How can a small, soluble protein cover a surface that mixes greasy aromatic rings with charged side chains and exposed backbone? Shielding the rings from water is generally favorable, but any polar group buried along with them needs a new partner. This is the problem posed by a site on the DNA damage-inducible protein DinB from Portibacter, whose sequence here may represent a single domain. The binder is a helical miniprotein of 63 residues. Every complex described is a computed model, and every binding outcome is a prediction drawn from those models.

Target sequence: MKYHFKPNDDEYPVFYKGYIDTLEDKDLLPTLRNEKKYALDLFKKIPLEKANYQYQEGKWSVKQVLLHIIDTEMVFSYRALAISRGETQELPGFDQDEYMAEVNVDETTLSELIQCFDHLRSANIILFSMLRKQDLDKIGVASGYSVSARTLGYFISGHCKYHVNILKDRYGV

Starting binder: SEVEEIYEKYYEILRAIQLSPNYSSEEKLAIEEEKKKELLAIGAIEDEYDFMDFLFKYFLFRK

Predicted complex (target, then binder):
Amino acid sequence: MKYHFKPNDDEYPVFYKGYIDTLEDKDLLPTLRNEKKYALDLFKKIPLEKANYQYQEGKWSVKQVLLHIIDTEMVFSYRALAISRGETQELPGFDQDEYMAEVNVDETTLSELIQCFDHLRSANIILFSMLRKQDLDKIGVASGYSVSARTLGYFISGHCKYHVNILKDRYGV
Amino acid sequence: SEVEEIYEKYYEILRAIQLSPNYSSEEKLAIEEEKKKELLAIGAIEDEYDFMDFLFKYFLFRK
Repeated sequence: MKYHFKPNDDEYPVFYKGYIDTLEDKDLLPTLRNEKKYALDLFKKIPLEKANYQYQEGKWSVKQVLLHIIDTEMVFSYRALAISRGETQELPGFDQDEYMAEVNVDETTLSELIQCFDHLRSANIILFSMLRKQDLDKIGVASGYSVSARTLGYFISGHCKYHVNILKDRYGV
Repeated sequence: SEVEEIYEKYYEILRAIQLSPNYSSEEKLAIEEEKKKELLAIGAIEDEYDFMDFLFKYFLFRK
């Protein structure tokens, strides 16, 4: 079987089942591809004048949301790589607010962030396509919880979709 | 902050439930829904998106 089914409930913290269930009931690679298209279709429509927009004081700007999507995909893809290749050590977490505080997005354009997302997802689709079923089945520990390499591919898509929907619903883009 | 202390309390409850062998997945999800409603009622979160942020931060991102 070339593509892999959605993860079983025991492959991730069960509190994320609702997020997994919002994704179409498809194999991993189609999910990564379809959610890439969903995100890019929205990102490309973002008006340039909204690039630094915050819907409320103290909230992230549109560019910061895009950067957070990118940051999180890098972390989840690294976790998937490590676990799929037999890493048994607990993988570290990160603090999204501390990460964002250490970067200045003013020097990066909205177009550059969209391009970064596009290239990152394209690379990850290839990297996940190289994994066999037994690689995707491997369980590791990240942020103190058991998770499969398969699940991290779905988390990439689910987290991205969640933030794309926030951009639509709260930022009006 | 006061909100962070509330989040820590609720995280510890949900973590204990997640790790417990005594609950089915369905029971864990019902308890999650109950705790979400409590967080909404006390104003610690405003909507589903805030609850999602809480879950990502404490279960997927945090050390």

Each round mutates the incumbent, meaning the best binder so far, and is judged against it.

## Round 1: K28T and L60G

Q: What happens when the starting binder takes K28T and L60G?

A: Predicted binding is greatly reduced, and both mutations are dropped. In the incumbent, binder Lys28 rests against target Val14, while binder Leu60 nestles among target Tyr16, Phe76 and Phe155. The variant cannot be placed reliably on the target. Glycine removes a hydrophobic side chain and tends to loosen helices, a plausible cause, though K28T may contribute.

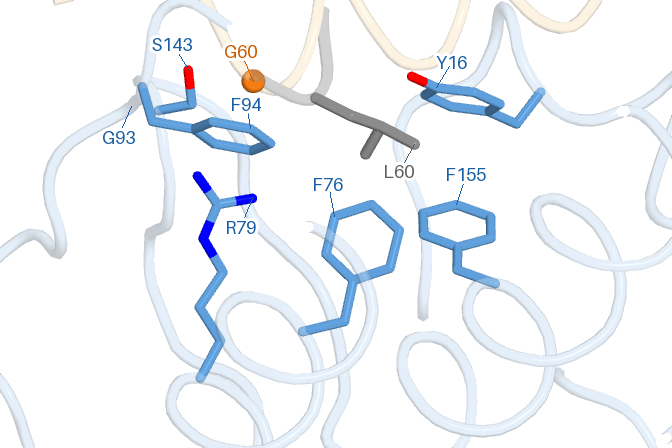
L60G near target Tyr16, Phe76 and Phe155, with the old side chain in gray, the new residue in orange and target residues in blue. Throughout, dashed lines are the polar contacts of just the one model drawn; the text goes by what most predictions agree on, which may be fewer bonds.

## Round 2: L55D

Q: How does L55D, in the binder's third helix, fare?

A: Computed binding goes down, so the incumbent stays. Binder Leu55 lies against target Phe15 and Tyr16, and its backbone hydrogen-bonds to the latter. Asp55 keeps only the Phe15 contact. A short, charged side chain probably covers these rings poorly and is costly to withdraw from water.

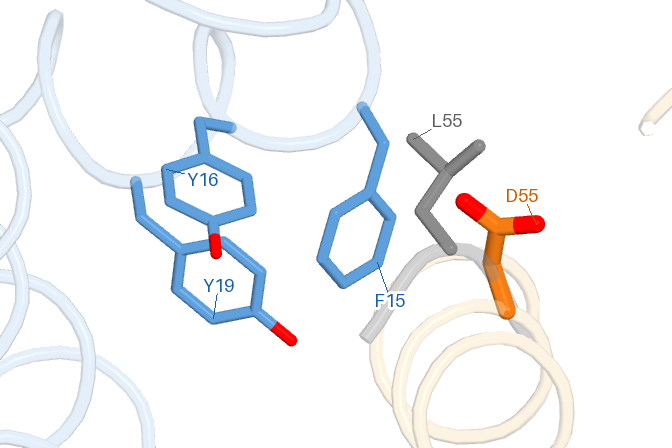
L55D beside target Phe15, Tyr16 and Tyr19.

## Round 3: L60F and K63R

Q: What follows from pairing L60F with K63R?

A: The variant is a poorer predicted binder and is set aside. Binder Phe60 still meets target Tyr16 and Phe155 but exchanges Phe76 for Pro13, suggesting that the ring sits differently from leucine. Binder Arg63, like the lysine before it, only grazes the target. This round cannot separate the two effects.

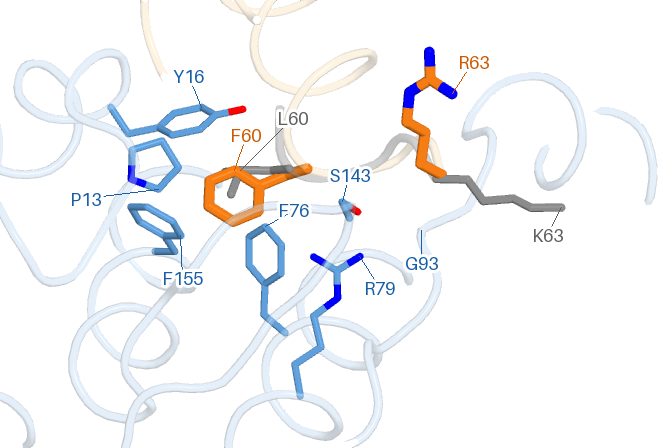
L60F and K63R with target Pro13, Tyr16, Phe76, Gly93 and Phe155.

## Round 4: Q18M and K63R

Q: What is the result of Q18M together with K63R?

A: Predicted affinity is lower, and neither is kept. In the first helix, binder Met18 preserves glutamine's contacts with target Pro13, Phe15 and Tyr145, but cannot donate its hydrogen bond to the backbone of target Val14. Binder Arg63 settles against target Ser143. The missing bond may matter, although its cost is not isolated.

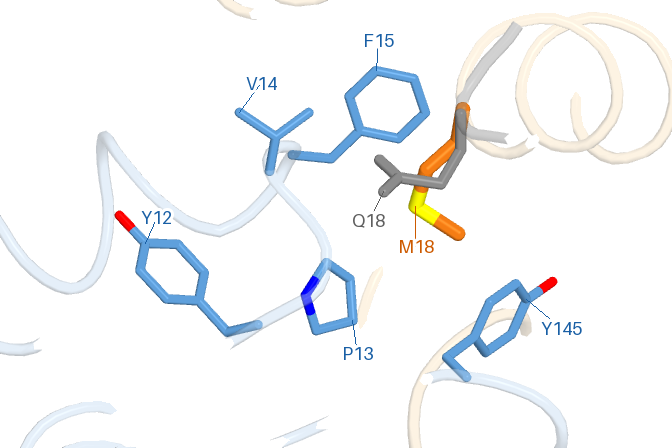
Q18M among target Pro13, Val14, Phe15 and Tyr145.

## Round 5: K63R

Q: What does K63R do by itself?

A: It reduces predicted binding, so lysine remains. The binder's terminal Lys63 only brushes target Gly93 and Ser143, whereas Arg63 forms a backbone hydrogen bond with the first and leans on the second. Elsewhere, binder Tyr11 loses its packing against target Tyr145. Since the changes are mostly gains, the contacts do not readily explain the result.

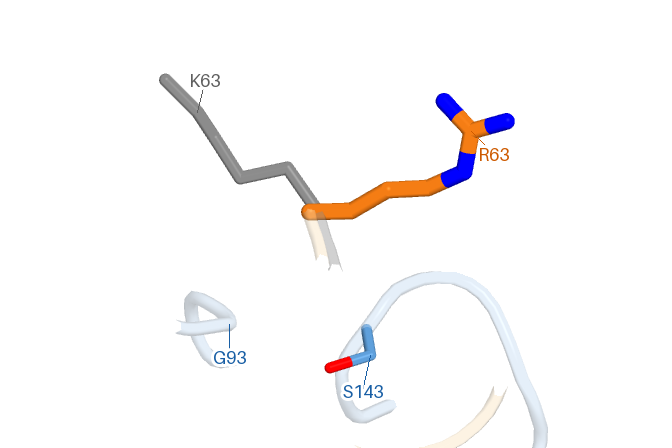
K63R next to target Gly93 and Ser143.

## Round 6: I17W and F61I

Q: How does the design respond to I17W and F61I?

A: Computed binding falls, and the pair is discarded. Binder Phe61 occupies a pocket lined by target His68, Thr72, Phe76, Phe94, Gln96 and His159. The smaller Ile61 no longer reaches the histidines or the glutamine. Meanwhile, binder Trp17 fails to maintain isoleucine's contact with target Phe15. Either loss could be responsible.

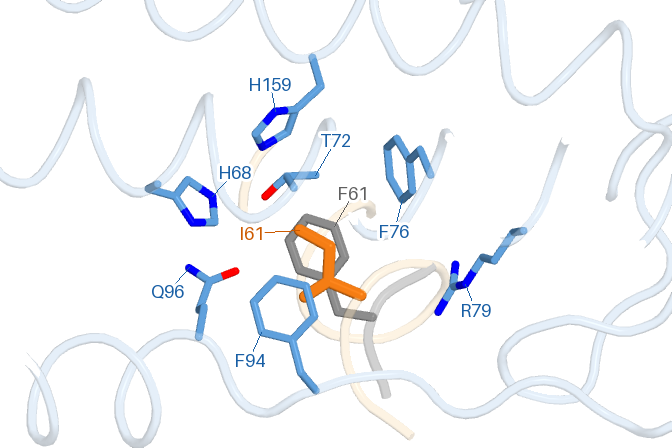
F61I with target His68, Thr72, Phe76, Phe94, Gln96 and His159.

## Round 7: Y49D and F59L

Q: Where do Y49D and F59L, both in the third helix, take the design?

A: Predicted affinity is much lower, and the incumbent stands. Binder Tyr49 spreads across target Tyr162, Asn165, Ile166, Asp169 and Arg170, hydrogen-bonding to Asp169. Asp49 gains a salt bridge to target Arg170 but gives up most of that coverage. Binder Leu59 loses phenylalanine's contact with target Phe15 and picks up Phe76 and Phe155. The new contacts apparently cannot make up for removing both rings.

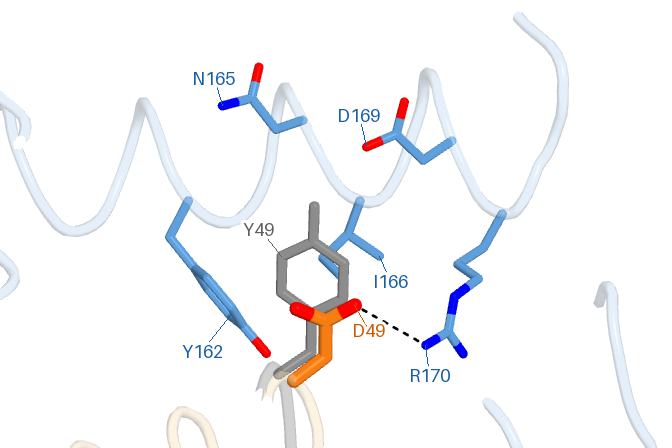
Y49D alongside target Tyr162, Asn165, Ile166, Asp169 and Arg170.

## Round 8: Q18R and K63E

Q: What comes of the charge changes Q18R and K63E?

A: They yield a far poorer predicted binder and are rejected. No dependable bound arrangement emerges, so the new contacts are unknown. Arginine may be too long for the place binder Gln18 occupies beside target Pro13, Phe15 and Tyr145, and reversing the charge of the binder's last side chain may also hurt.

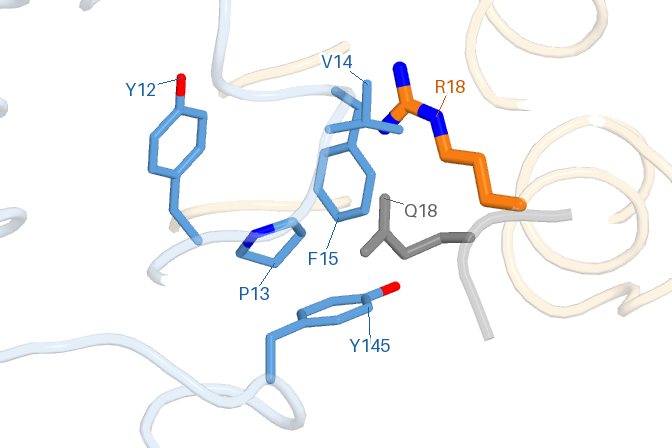
Q18R near target Pro13, Val14, Phe15 and Tyr145.

## Round 9: D53E and L55F

Q: What happens with D53E and L55F in the third helix?

A: Predicted binding is improved, and this variant becomes the incumbent. Binder Phe55 retains leucine's packing against target Phe15 and Tyr16 and extends it to Tyr19, though its backbone hydrogen bond to Tyr16 is lost. Binder Glu53, like the aspartate it replaces, only skims the target. Fuller coverage of the aromatic cluster is the likelier explanation, but neither mutation is tested alone.

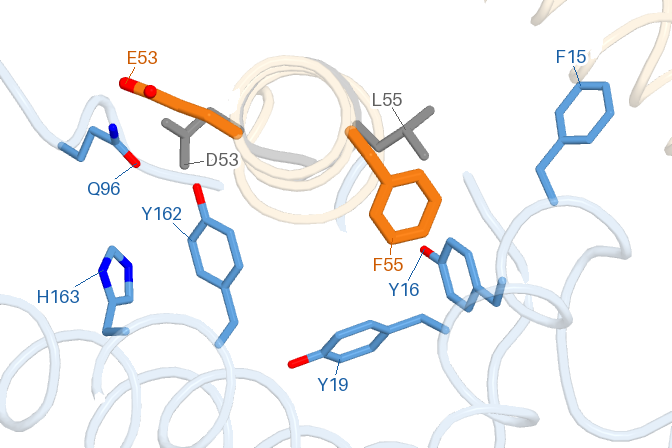
L55F and D53E with target Phe15, Tyr16, Tyr19, Gln96 and Tyr162.

## Round 10: Q18N and L60R

Q: How does the new incumbent take Q18N and L60R?

A: Computed binding drops sharply, and neither is carried forward. The variant has no trustworthy placement on the target. Asparagine may be too short for the hydrogen bonds that binder Gln18 now makes to the backbone of target Val14 and Phe15. Binder Arg60 would also bring a charge into leucine's aromatic surroundings.

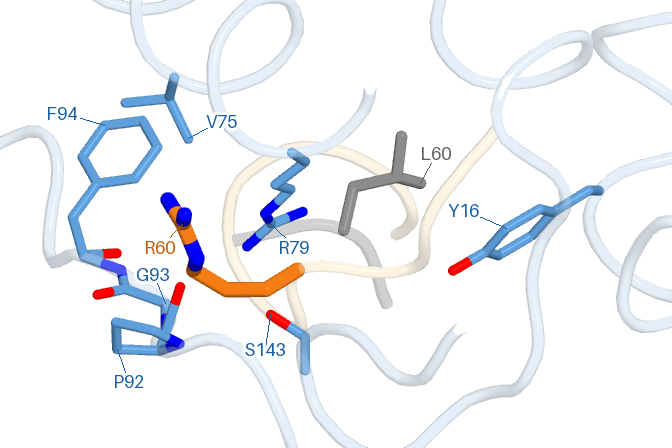
L60R, laid onto the earlier design's pose, near target Tyr16, Arg79, Phe94 and Ser143.

## Round 11: M52D

Q: What is the effect of M52D alone?

A: Predicted affinity is far lower, so methionine stays. Binder Met52 spans target Tyr19 and Tyr162. Asp52 touches and hydrogen-bonds to Tyr162 but lets go of Tyr19, and binder Leu14 and Ile17 both part from target Phe15. A long, nonpolar side chain seems to suit this gap better than a carboxylate, even one with a bonding partner.

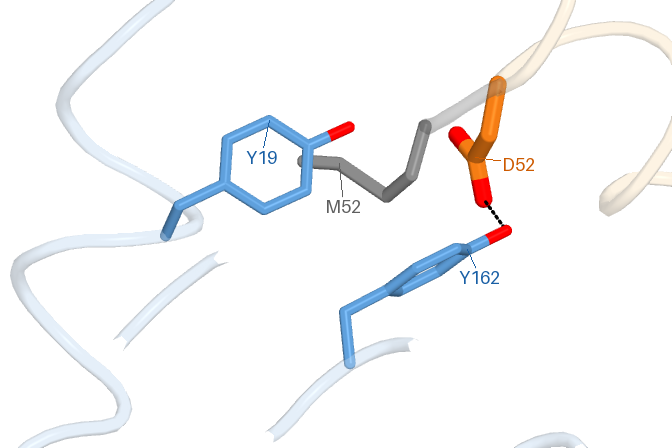
M52D with target Tyr19 and Tyr162.

## Round 12: E32Q

Q: How does E32Q, in the second helix, turn out?

A: Computed binding goes up, and the mutation joins the incumbent. Binder Glu32 lies against target Phe15, and Gln32 keeps that contact while adding a hydrogen bond to the same residue's backbone. Binder Leu29 also regains contact with target Lys17. The amide has nearly the same shape as the carboxylate but is neutral and can donate hydrogen bonds, which probably suits a spot where ring and backbone meet.

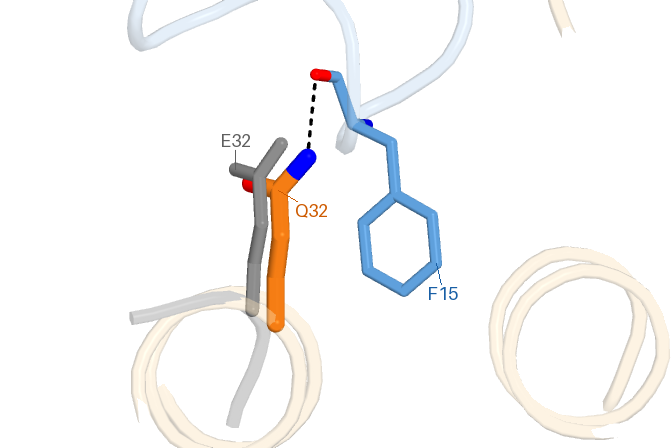
E32Q beside target Phe15.

## Round 13: L14W

Q: What does L14W do in the first helix?

A: It makes a much poorer predicted binder, and leucine is retained. Binder Leu14 is among the side chains surrounding target Phe15. With tryptophan there, no reliable complex is found. The bulky indole may crowd its neighbors or disturb the binder's own helix packing.

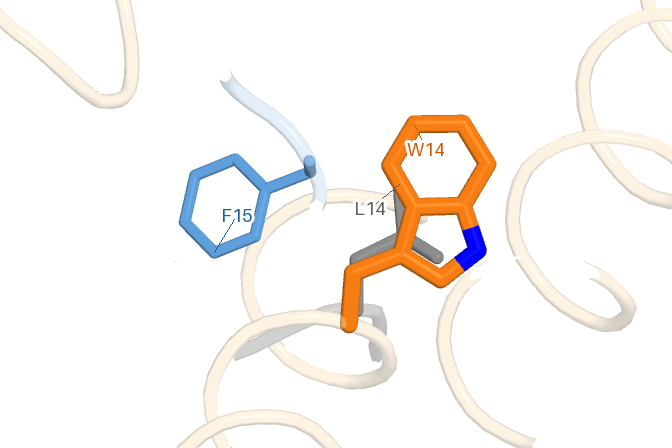
L14W next to target Phe15.

## Round 14: F55Y

Q: What follows when F55Y adds a hydroxyl group?

A: Predicted binding is greatly reduced, so phenylalanine stays. Binder Tyr55 touches target Phe15, Tyr16 and Tyr19 just as Phe55 does, leaving the drop unexplained by the contacts. One possibility is that the hydroxyl is buried without a partner. A preference for nonpolar side chains here would also fit the aspartate result in round 2.

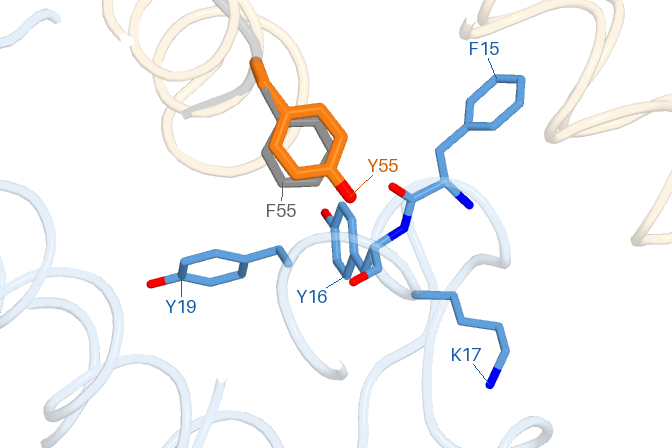
F55Y among target Phe15, Tyr16, Lys17 and Tyr19.

## Round 15: F56R and L60V

Q: How do F56R and L60V fare together?

A: Computed binding goes down steeply, and both are dropped. In the incumbent, binder Phe56 sits against target Tyr19, His159 and Tyr162, one helical turn from binder Leu60. The variant's position on the target is uncertain. Arginine would put a charge among those rings, while valine is shorter than leucine and less suited to a helix, so either may be at fault.

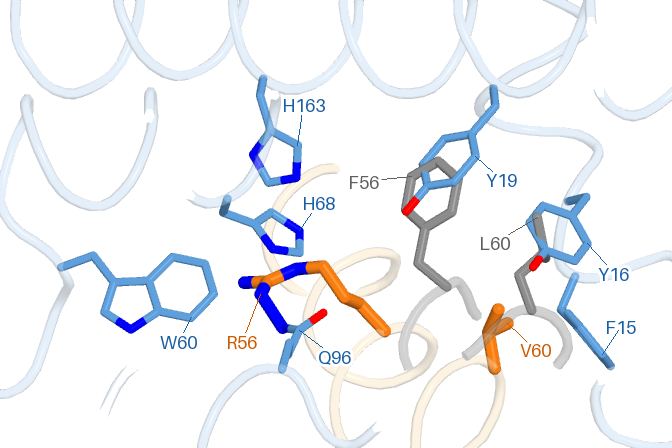
L60V and F56R with target Phe15, Tyr16, Tyr19, His68 and Gln96.

## Round 16: Y11F and K57Q

Q: What is the outcome of Y11F with K57Q?

A: Predicted affinity is much lower, and the incumbent is unchanged. Binder Tyr11 both packs against target Tyr145 and hydrogen-bonds to it, whereas Phe11 hardly reaches it. Binder residue 57 has only glancing contact before and after. The lost hydroxyl is the more visible suspect, but removing lysine's charge near target Asp97 could also count.

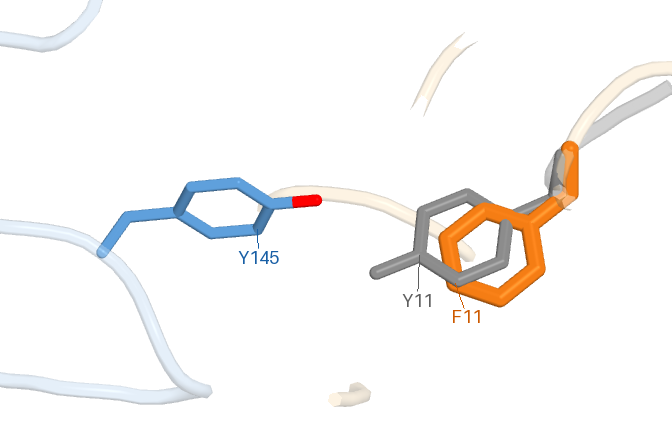
Y11F beside target Tyr145.

## What the predictions favor

The best design is the one from round 12, carrying E32Q, D53E and L55F. It is a far better predicted binder than the start, and its interface is modelled with confidence.

Final binder: SEVEEIYEKYYEILRAIQLSPNYSSEEKLAIQEEKKKELLAIGAIEDEYDFMEFFFKYFLFRK

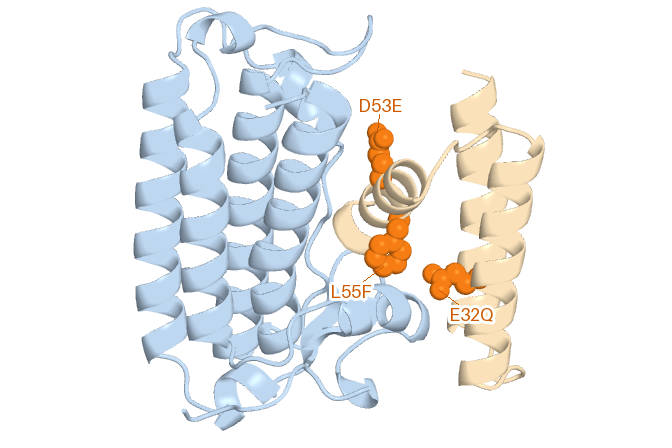
The whole final complex, with the target in pale blue, the binder in pale orange and the side chains changed by E32Q, D53E and L55F as orange spheres.

The predictions favor a third helix that presents hydrophobic side chains to the target's rings. Binder Tyr49 covers the target helix around Ile166, Met52 and Phe56 span target Tyr19 and Tyr162, and Phe55 and Phe59 meet target Phe15. Binder Leu60 and Phe61 fill the region around target Phe76. Single mutations support methionine at 52 and phenylalanine at 55, while the evidence for the others comes from contacts and paired mutations.

Around this core, the favored design places a modestly sized Leu14 against target Phe15 and uses neutral hydrogen-bonding groups: binder Gln18 and Gln32 for the target backbone, and binder Tyr11 for target Tyr145. Its salt bridges join binder Asp47 and Asp50 to target Arg170, and binder Lys63 to target Glu98. The predictions argue against charges on the binder's hydrophobic face, a hydroxyl at 55, tryptophan at 14 and arginine at 63. Replacing binder Gln18 or Leu60 also looks risky, though neither is ever changed alone.